A nanobody against 6-carboxy-5,6,7,8-tetrahydropterin synthase, substitution by substitution

How does a binder hold a surface where opposite charges sit side by side, next to small hydrophobic residues and exposed backbone? That is the problem posed by this site on 6-carboxy-5,6,7,8-tetrahydropterin synthase from a Deltaproteobacteria bacterium, which spans a helix and the neighbouring strands and loops. Any polar group buried here gives up its water and needs a partner in return.

Target sequence: MPVSNEQGGKKVVKGWGVRVCLEFSAAHHIRGYDGDCSRPHGHNFKLEVEATVPTLNKIGIALDFKDLKKMTKALIDRFDHQDLNTVAPFTDINPTAETLAQYFFEELERQVAANTATANMTLKRISVWENERSAATYGQV

Starting nanobody: QVQLVESGGGLVQAGGSLRLSCAASGSISGANFLGWYRQAPGKQRELVAAIFGDGGTMYADSVKGRFTLSRDNAKNTVYLQMNSLKPEDTAVYYCNVKIRGPYWGQGTQVTVSS

Predicted structure:
Amino acid sequence: MPVSNEQGGKKVVKGWGVRVCLEFSAAHHIRGYDGDCSRPHGHNFKLEVEATVPTLNKIGIALDFKDLKKMTKALIDRFDHQDLNTVAPFTDINPTAETLAQYFFEELERQVAANTATANMTLKRISVWENERSAATYGQV
Amino acid sequence: QVQLVESGGGLVQAGGSLRLSCAASGSISGANFLGWYRQAPGKQRELVAAIFGDGGTMYADSVKGRFTLSRDNAKNTVYLQMNSLKPEDTAVYYCNVKIRGPYWGQGTQVTVSS
């Protein structure tokens, strides 16, 4: 049986946060932009996935990181070593850090909900880093 | 804090229908996930049906065409219409709503006799 929601008084729900980072290399350009980003160029993109889990299992683990990594890698494999502008949905949408973050969040959310190992996890946010200093984030900000 | 109360479970003969309701104490219009899970004895909890923040839906393969998920934002209620019920649909059904984090109800028992 599931645990009832906590009653009264509490302002902050505590739980465990988990984070995984994966990288992929891809080229892109931003259609209609006036500047250097309108020309094809490459990045080693970093995808940072953050989730929360309310409980630990019997051995004190919130989530086996390999499950989240495996789901995330399956998503990014379509784009690794590709020109993003040639891979759906970015054939029609500019492949910006922002649109990538939204795309990965929405796709991963479906996989998390459907996988029994991750069903109690809430996907918090995805950050897409184009370089060491610049990232866009989608989800809880 | 959002409270969730499931209702509509019970005993029904195979081929029958039930409508589950999940009433929320607060607004669900801003939810980024509304769904139902079920857990049969000795099995892991599984996703049955969901509406995501982008408006997309998902149904387990075993229930496609038989179950319909809907929402009424004015009543802050999520519904699961279950038609053509089978004994293998027997489980405790749990409502899940995620606004900032997951909120779960206590569950409602559905039993389908052969």

All structures and binding outcomes here come from computation, and none has been measured. Residues are numbered sequentially along each chain, not by an antibody scheme.

At the start, the nanobody's CDR2 lies against the target helix at Glu106, Glu109, Arg110 and Ala113. Its framework residues Tyr37, Leu47 and Trp104 meet the end of that helix and the following loop, and its CDR3 reaches the target's Met121. Each candidate is compared with the reference, the best design so far, which is initially the starting nanobody.

The first candidate is Phe52Leu, in CDR2, where the phenylalanine ring rests against the target's Glu109, Arg110 and Ala113. The substitution is predicted to impair binding, and the variant has no reliable pose. A flat ring may cover the aliphatic parts of those side chains in a way that branched leucine cannot.

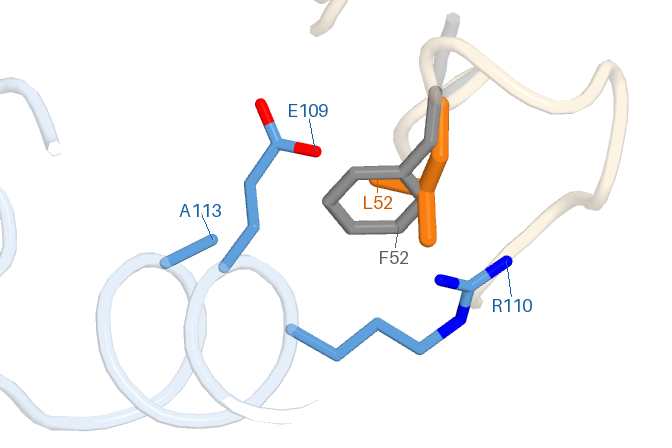
Phe52Leu laid onto the reference pose, with the old side chain gray, the new one orange, and the target's Glu109, Arg110 and Ala113 blue. Each close-up shows one of several predicted models, with close polar atoms joined by dashes; the text counts only contacts that most of the models share.

Gly56Asp/Lys98Val changes a CDR2 glycine that grazes the target's Arg110 and a CDR3 lysine that hydrogen-bonds to the backbone of the target's Met121. Computed binding goes down, and the pose becomes uncertain. Valine cannot make the lysine's side-chain hydrogen bond, but replacing the flexible glycine could also be responsible.

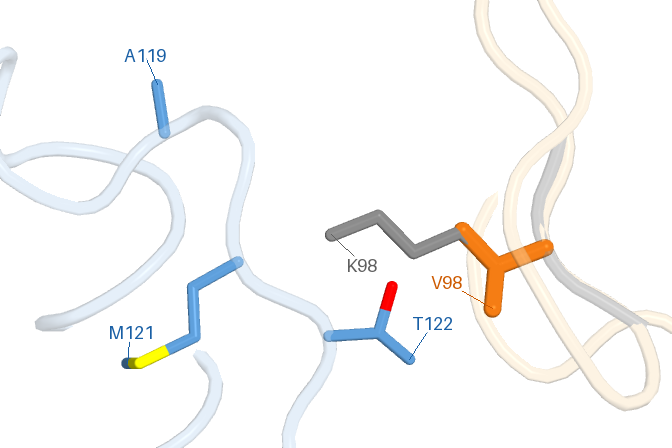
Lys98Val laid onto the reference pose, near the target's Ala119, Met121 and Thr122.

Phe52Tyr/Met58Gln alters two CDR2 residues that both lean on the target's Arg110. The modelled interface deteriorates, with no dependable placement of the nanobody. Both substitutions make a nonpolar contact more polar, a plausible cost, though their effects cannot be separated.

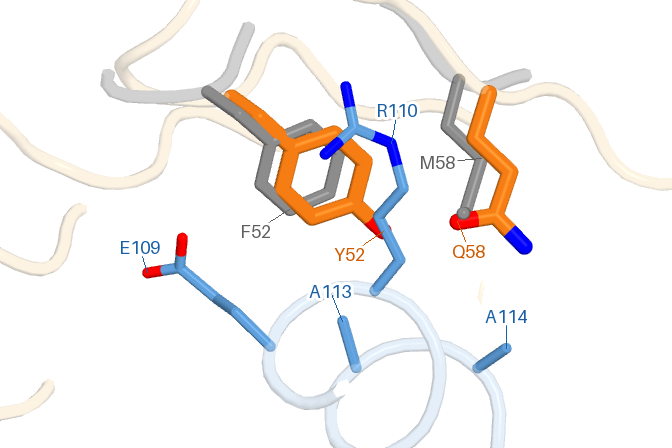
Phe52Tyr/Met58Gln with the target's Glu109, Arg110, Ala113 and Ala114.

Arg100Glu reverses the charge of a CDR3 residue that only brushes the target's Gln140. It is predicted to improve binding and becomes the reference. The pose shifts, leaving the glutamate in light contact with the target's Lys11, Thr122 and Gln140. No salt bridge appears, but a negative charge may be more comfortable than a positive one near that lysine.

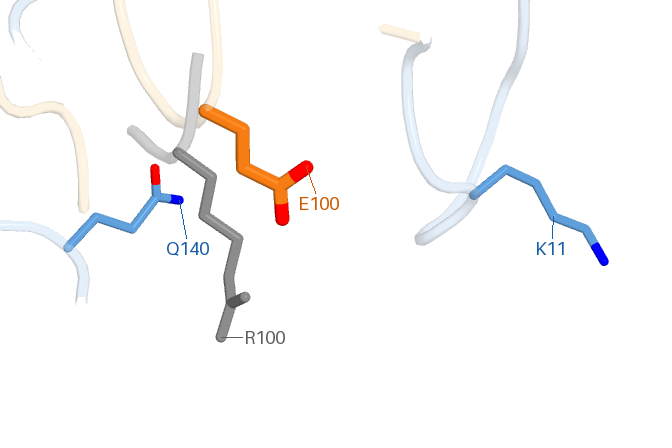
Arg100Glu with the target's Lys11 and Gln140.

Next is Asp54Leu, in CDR2. The aspartate forms a salt bridge with the target's Arg110 while sitting against the like-charged Glu106. Computed binding falls sharply, and no trustworthy pose emerges. Leucine removes both the attraction and the repulsion, so the salt bridge seems to be worth more than the awkward neighbour costs.

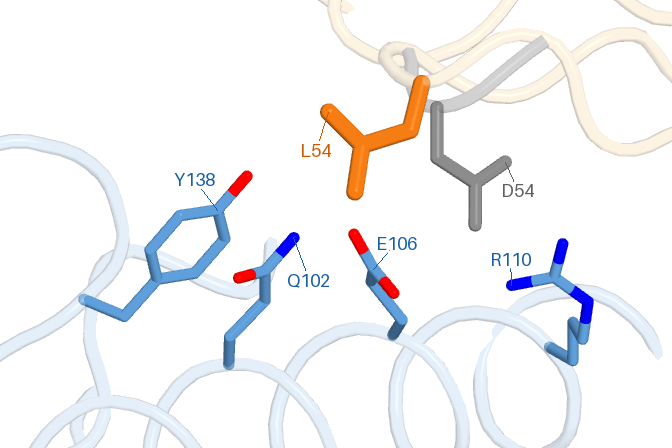
Asp54Leu laid onto the reference pose, near the target's Gln102, Glu106, Arg110 and Tyr138.

Phe52Leu/Asp54Glu changes the binder's ring on the helix together with its salt-bridge partner for the target's Arg110. The pair is predicted to be very damaging, and the pose is again unresolved. Glutamate keeps the charge on a longer arm, but it cannot be judged here, since Phe52Leu has already proved unfavorable alone.

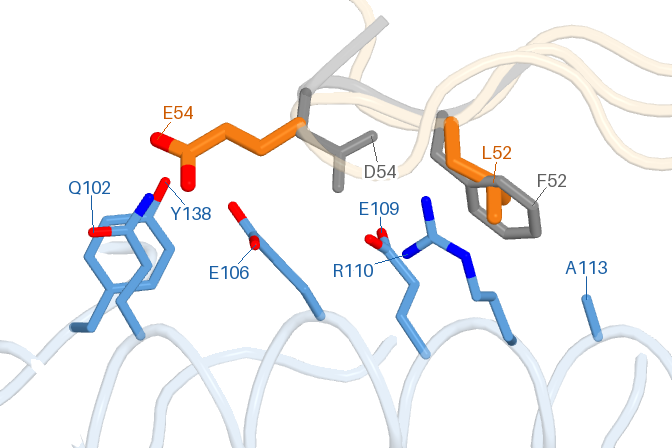
Phe52Leu/Asp54Glu laid onto the reference pose, near the target's Gln102, Glu106, Glu109, Arg110, Ala113 and Tyr138.

Phe52Leu then returns by itself, now alongside the binder's Glu100, with the original ring still covering the target's Glu109, Arg110 and Ala113. The modelled interface deteriorates badly and has no settled pose. Losing the ring is evidently enough to account for the preceding result.

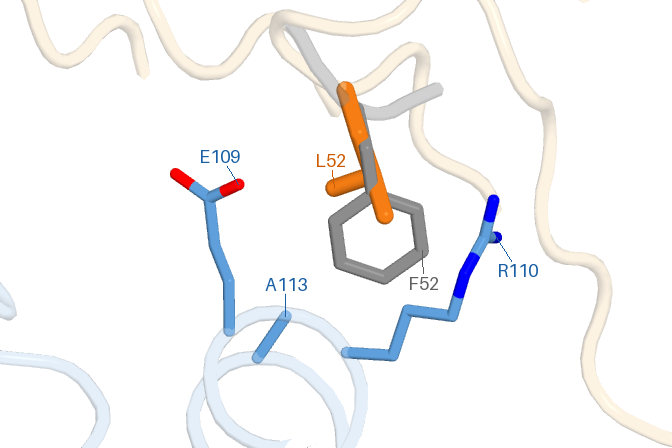
Phe52Leu with the target's Glu109, Arg110 and Ala113.

Asn32Asp/Phe52Tyr combines a change in CDR1, where the asparagine just reaches the target's Glu109, with a hydroxyl on the CDR2 ring. Computed binding drops steeply, without a credible pose. A new negative charge near the glutamate and an enlarged ring are both possible causes.

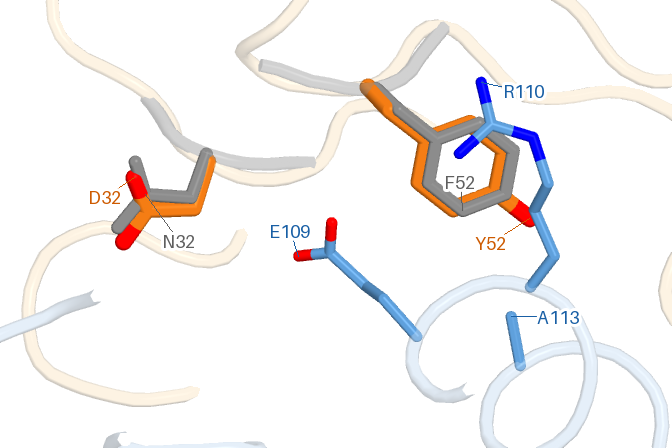
Asn32Asp/Phe52Tyr laid onto the reference pose, near the target's Glu109, Arg110 and Ala113.

Asn32Glu changes only that CDR1 asparagine at the fringe of the target's Glu109. It is predicted to impair binding severely, and the nanobody cannot be placed with confidence. Repulsion between the glutamates is a reasonable guess, suggesting that even a light contact can restrict the choice of charge.

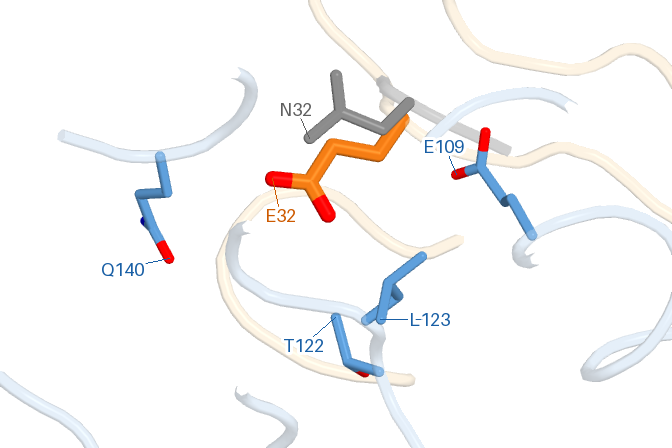
Asn32Glu laid onto the reference pose, near the target's Glu109, Thr122, Leu123 and Gln140.

Phe52Trp puts a larger aromatic group where the binder's phenylalanine meets the target's Glu109, Arg110 and Ala113. Computed binding goes down a long way, and the pose is unreliable. Aromatic character alone is apparently insufficient, and with leucine also disfavored, the position seems to select for phenylalanine's particular size and shape.

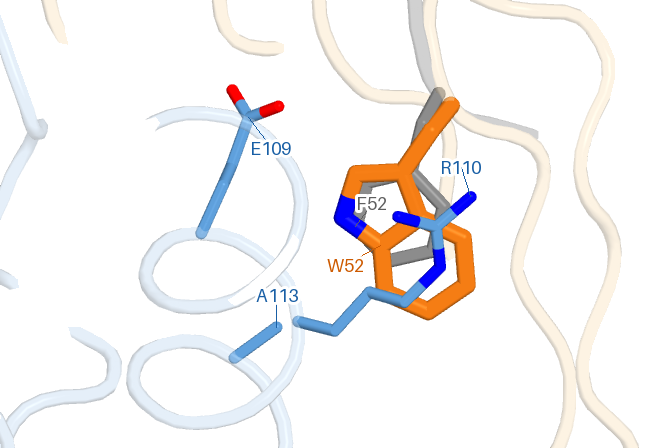
Phe52Trp with the target's Glu109, Arg110 and Ala113.

Asn32Tyr/Gly101Glu replaces two marginal contacts, the CDR1 asparagine near the target's Glu109 and a CDR3 glycine near its Thr122. The combination is predicted to be damaging. In a shifted pose, the tyrosine still only skims Glu109, while the new glutamate forms a salt bridge with the target's Lys11 and touches its Val13. The binder's Met58 gains contact with Ala114 on the target, but its Gln44 leaves Thr116 and its Asp54 moves away from Glu106. The new salt bridge does not secure a net gain, and neither substitution can be singled out.

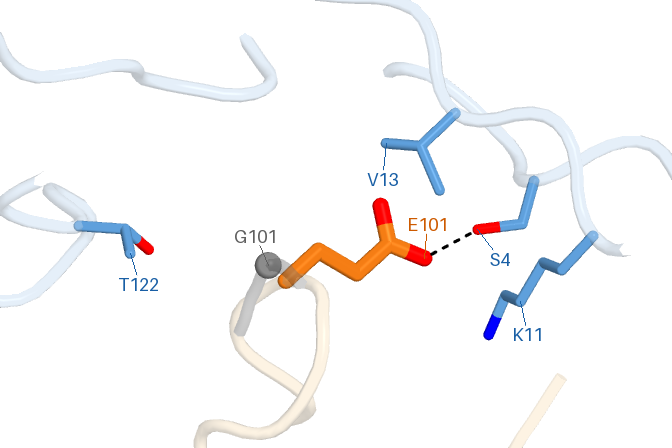
Gly101Glu with the target's Ser4, Lys11, Val13 and Thr122.

Lys98Asn shortens and neutralizes the CDR3 lysine, which in this reference hydrogen-bonds to the backbone of the target's Ala119 and Met121. The substitution is predicted to be tolerated, with binding about level, and the reference stays. However, the nanobody adopts a different pose, with the asparagine bonded to the backbone of the target's Gly42. The tie therefore does not show that asparagine can do the lysine's job.

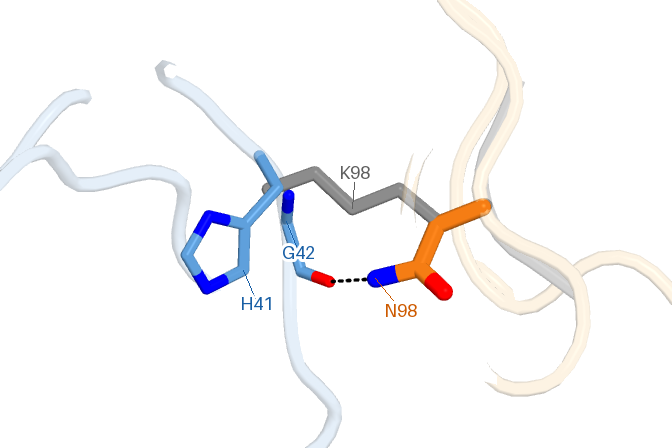
Lys98Asn, with the reference nanobody laid onto the new pose, near the target's His41 and Gly42.

Pro102Ala replaces a CDR3 proline that lies against the target's Pro54. The modelled interface improves, and this candidate becomes the reference, keeping Arg100Glu. The pose shifts, and the alanine's backbone hydrogen-bonds to the target's Thr122. Proline has no amide hydrogen and restricts backbone angles, so replacing it may free the loop to make this bond.

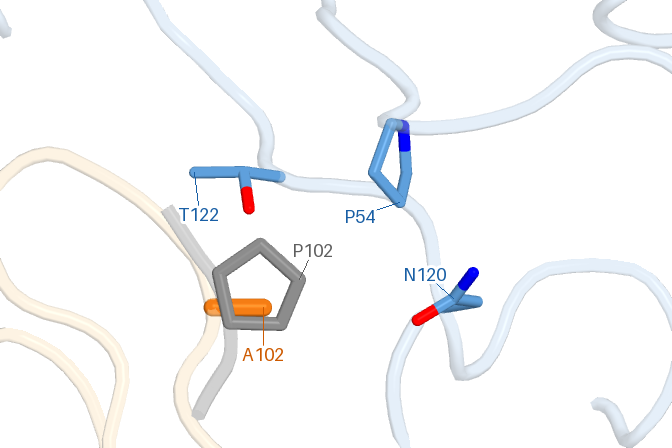
Pro102Ala with the target's Pro54, Asn120 and Thr122.

Phe33Leu/Gly101Leu changes a CDR1 ring resting on the target's Ala113 and the CDR3 glycine that hardly reaches its Thr122. Computed binding goes up substantially, and both substitutions join the reference. The binder's Leu33 makes only faint contact with Ala113, whereas its Leu101 nestles against the target's Val13, Gly15, Val53 and Pro54. Elsewhere, the binder's Asn32 gains a hydrogen bond to the backbone of the target's Leu123, its Lys98 settles against Met121, and its Asp54 comes close to the like-charged Glu109. Covering the hydrophobic patch is an attractive explanation, but neither substitution is tested alone.

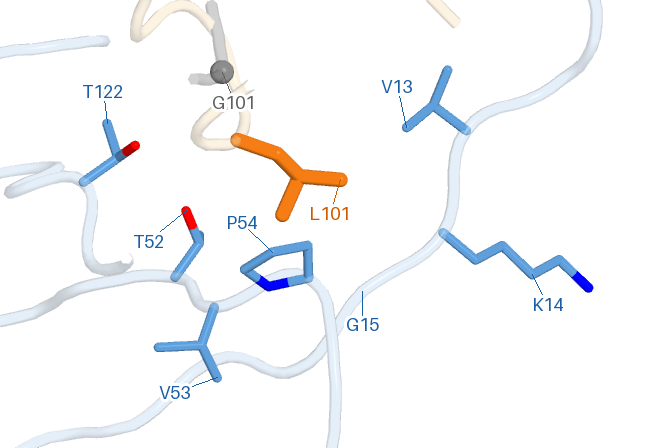
Gly101Leu with the target's Val13, Lys14, Gly15, Thr52, Val53, Pro54 and Thr122.

Phe52Ser puts a small polar residue in place of the CDR2 ring that spans the target's Glu109, Arg110 and Ala113. It is predicted to impair binding. A pose survives, but serine barely reaches Glu109, and the binder's Asp54 is no longer close to that glutamate. Lost packing probably outweighs any relief from repulsion.

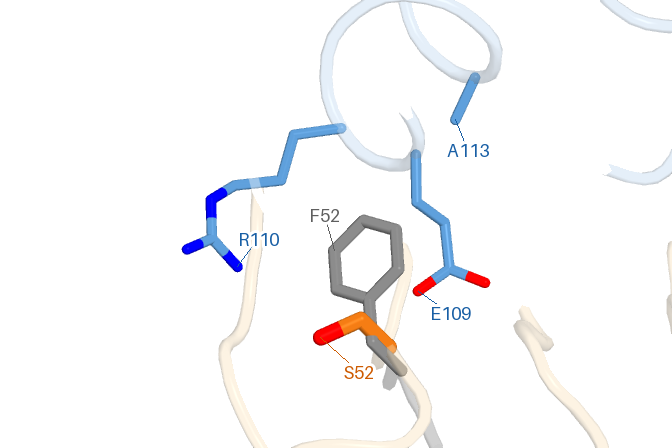
Phe52Ser with the target's Glu109, Arg110 and Ala113.

Leu101Ile moves the branch point of the CDR3 side chain lying on the target's Val13, Gly15, Val53 and Pro54. Computed binding is essentially unchanged, and the reference keeps leucine. Isoleucine retains only the contacts with Val13 and Pro54, which suggests that hydrophobic cover matters more here than exact shape.

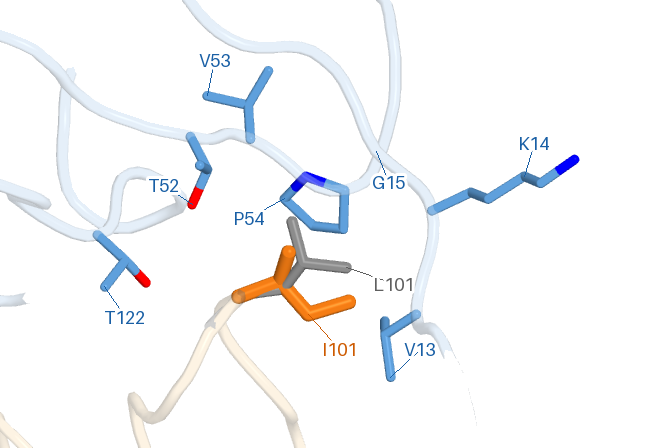
Leu101Ile with the target's Val13, Lys14, Gly15, Thr52, Val53, Pro54 and Thr122.

Lys98Thr replaces the CDR3 lysine, which now lies along the target's Met121 and Thr122 as well as bonding to the backbone of Ala119 and Met121. The modelled interface deteriorates greatly. The nanobody takes a different pose, with threonine against the target's His41 and Gly42 and hydrogen-bonded to the Gly42 backbone. Asparagine led to the same area, so lysine's long reach may be what holds the original arrangement. The contacts do not explain why that variant tied and this one falls, though they face different references.

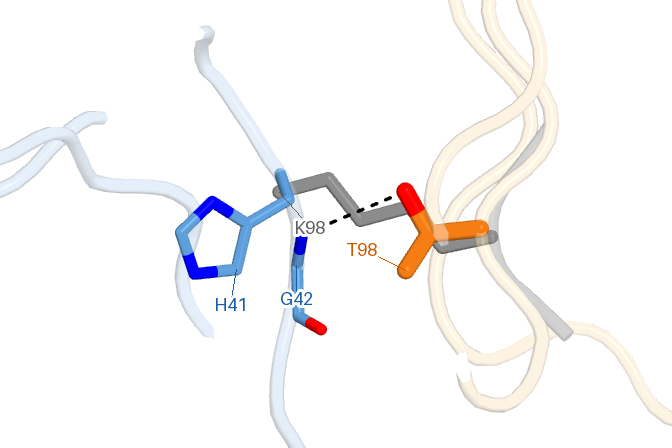
Lys98Thr, with the reference nanobody laid onto the new pose, near the target's His41 and Gly42.

Leu101Arg places a long, charged side chain where the binder's leucine covers the target's Val13, Gly15, Val53 and Pro54. Computed binding goes down. Arginine still touches Val13 and Pro54, and the binder's Asp54 draws away from the target's Glu109. Isoleucine keeps the same patch contacts without a penalty, so the likely trouble is a positive charge on a nonpolar surface near the target's lysines.

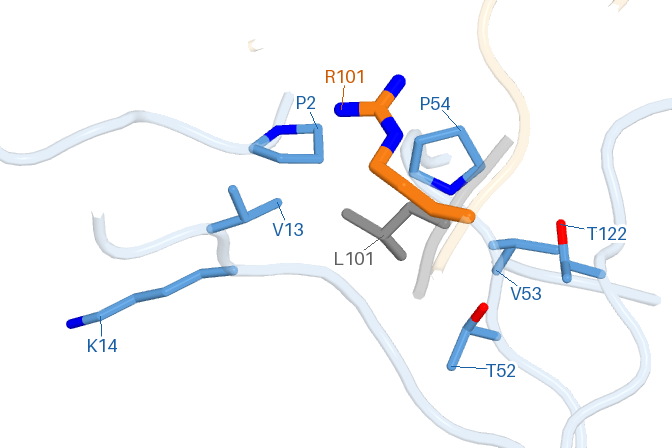
Leu101Arg with the target's Pro2, Val13, Lys14, Thr52, Val53, Pro54 and Thr122.

The best design overall carries Phe33Leu/Arg100Glu/Gly101Leu/Pro102Ala. It is predicted to bind far better than the starting nanobody, with a confidently modelled interface.

Final nanobody: QVQLVESGGGLVQAGGSLRLSCAASGSISGANLLGWYRQAPGKQRELVAAIFGDGGTMYADSVKGRFTLSRDNAKNTVYLQMNSLKPEDTAVYYCNVKIELAYWGQGTQVTVSS

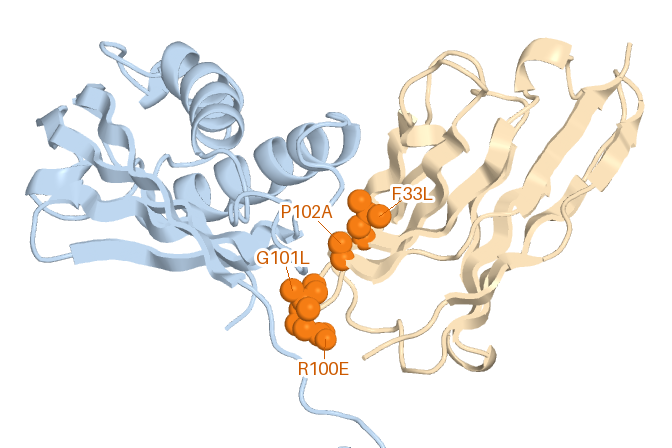
The whole final complex, with the target pale blue, the nanobody pale orange and the side chains that differ from the start as orange spheres.

On the target helix, the predictions favor a binder with phenylalanine at position 52, covering Glu109, Arg110 and Ala113, and aspartate at 54, paired with Arg110. The binder's Met58 adds packing on that arginine, while its Tyr37, Leu47 and Trp104, never varied here, hold the helix end and the adjoining loop.

On the target's strands and loops, the predictions favor backbone hydrogen bonds and a hydrophobic cover. The binder's Lys98 reaches the backbone of Ala119 and Met121, and its Asn32 that of Leu123. The backbones of its Ile99, Glu100 and Ala102 bond to the target's Gln140, Thr52 and Thr122, respectively. Binder position 100 does better with glutamate than arginine, 102 does better with alanine than proline, and 101 suits leucine or isoleucine over the target's Val13 and Pro54.

The predictions argue against resizing the binder's Phe52, trading the charge of Asp54 for leucine, putting glutamate at 32 or arginine at 101, and shortening Lys98, which in every variant tried unsettles or moves the pose.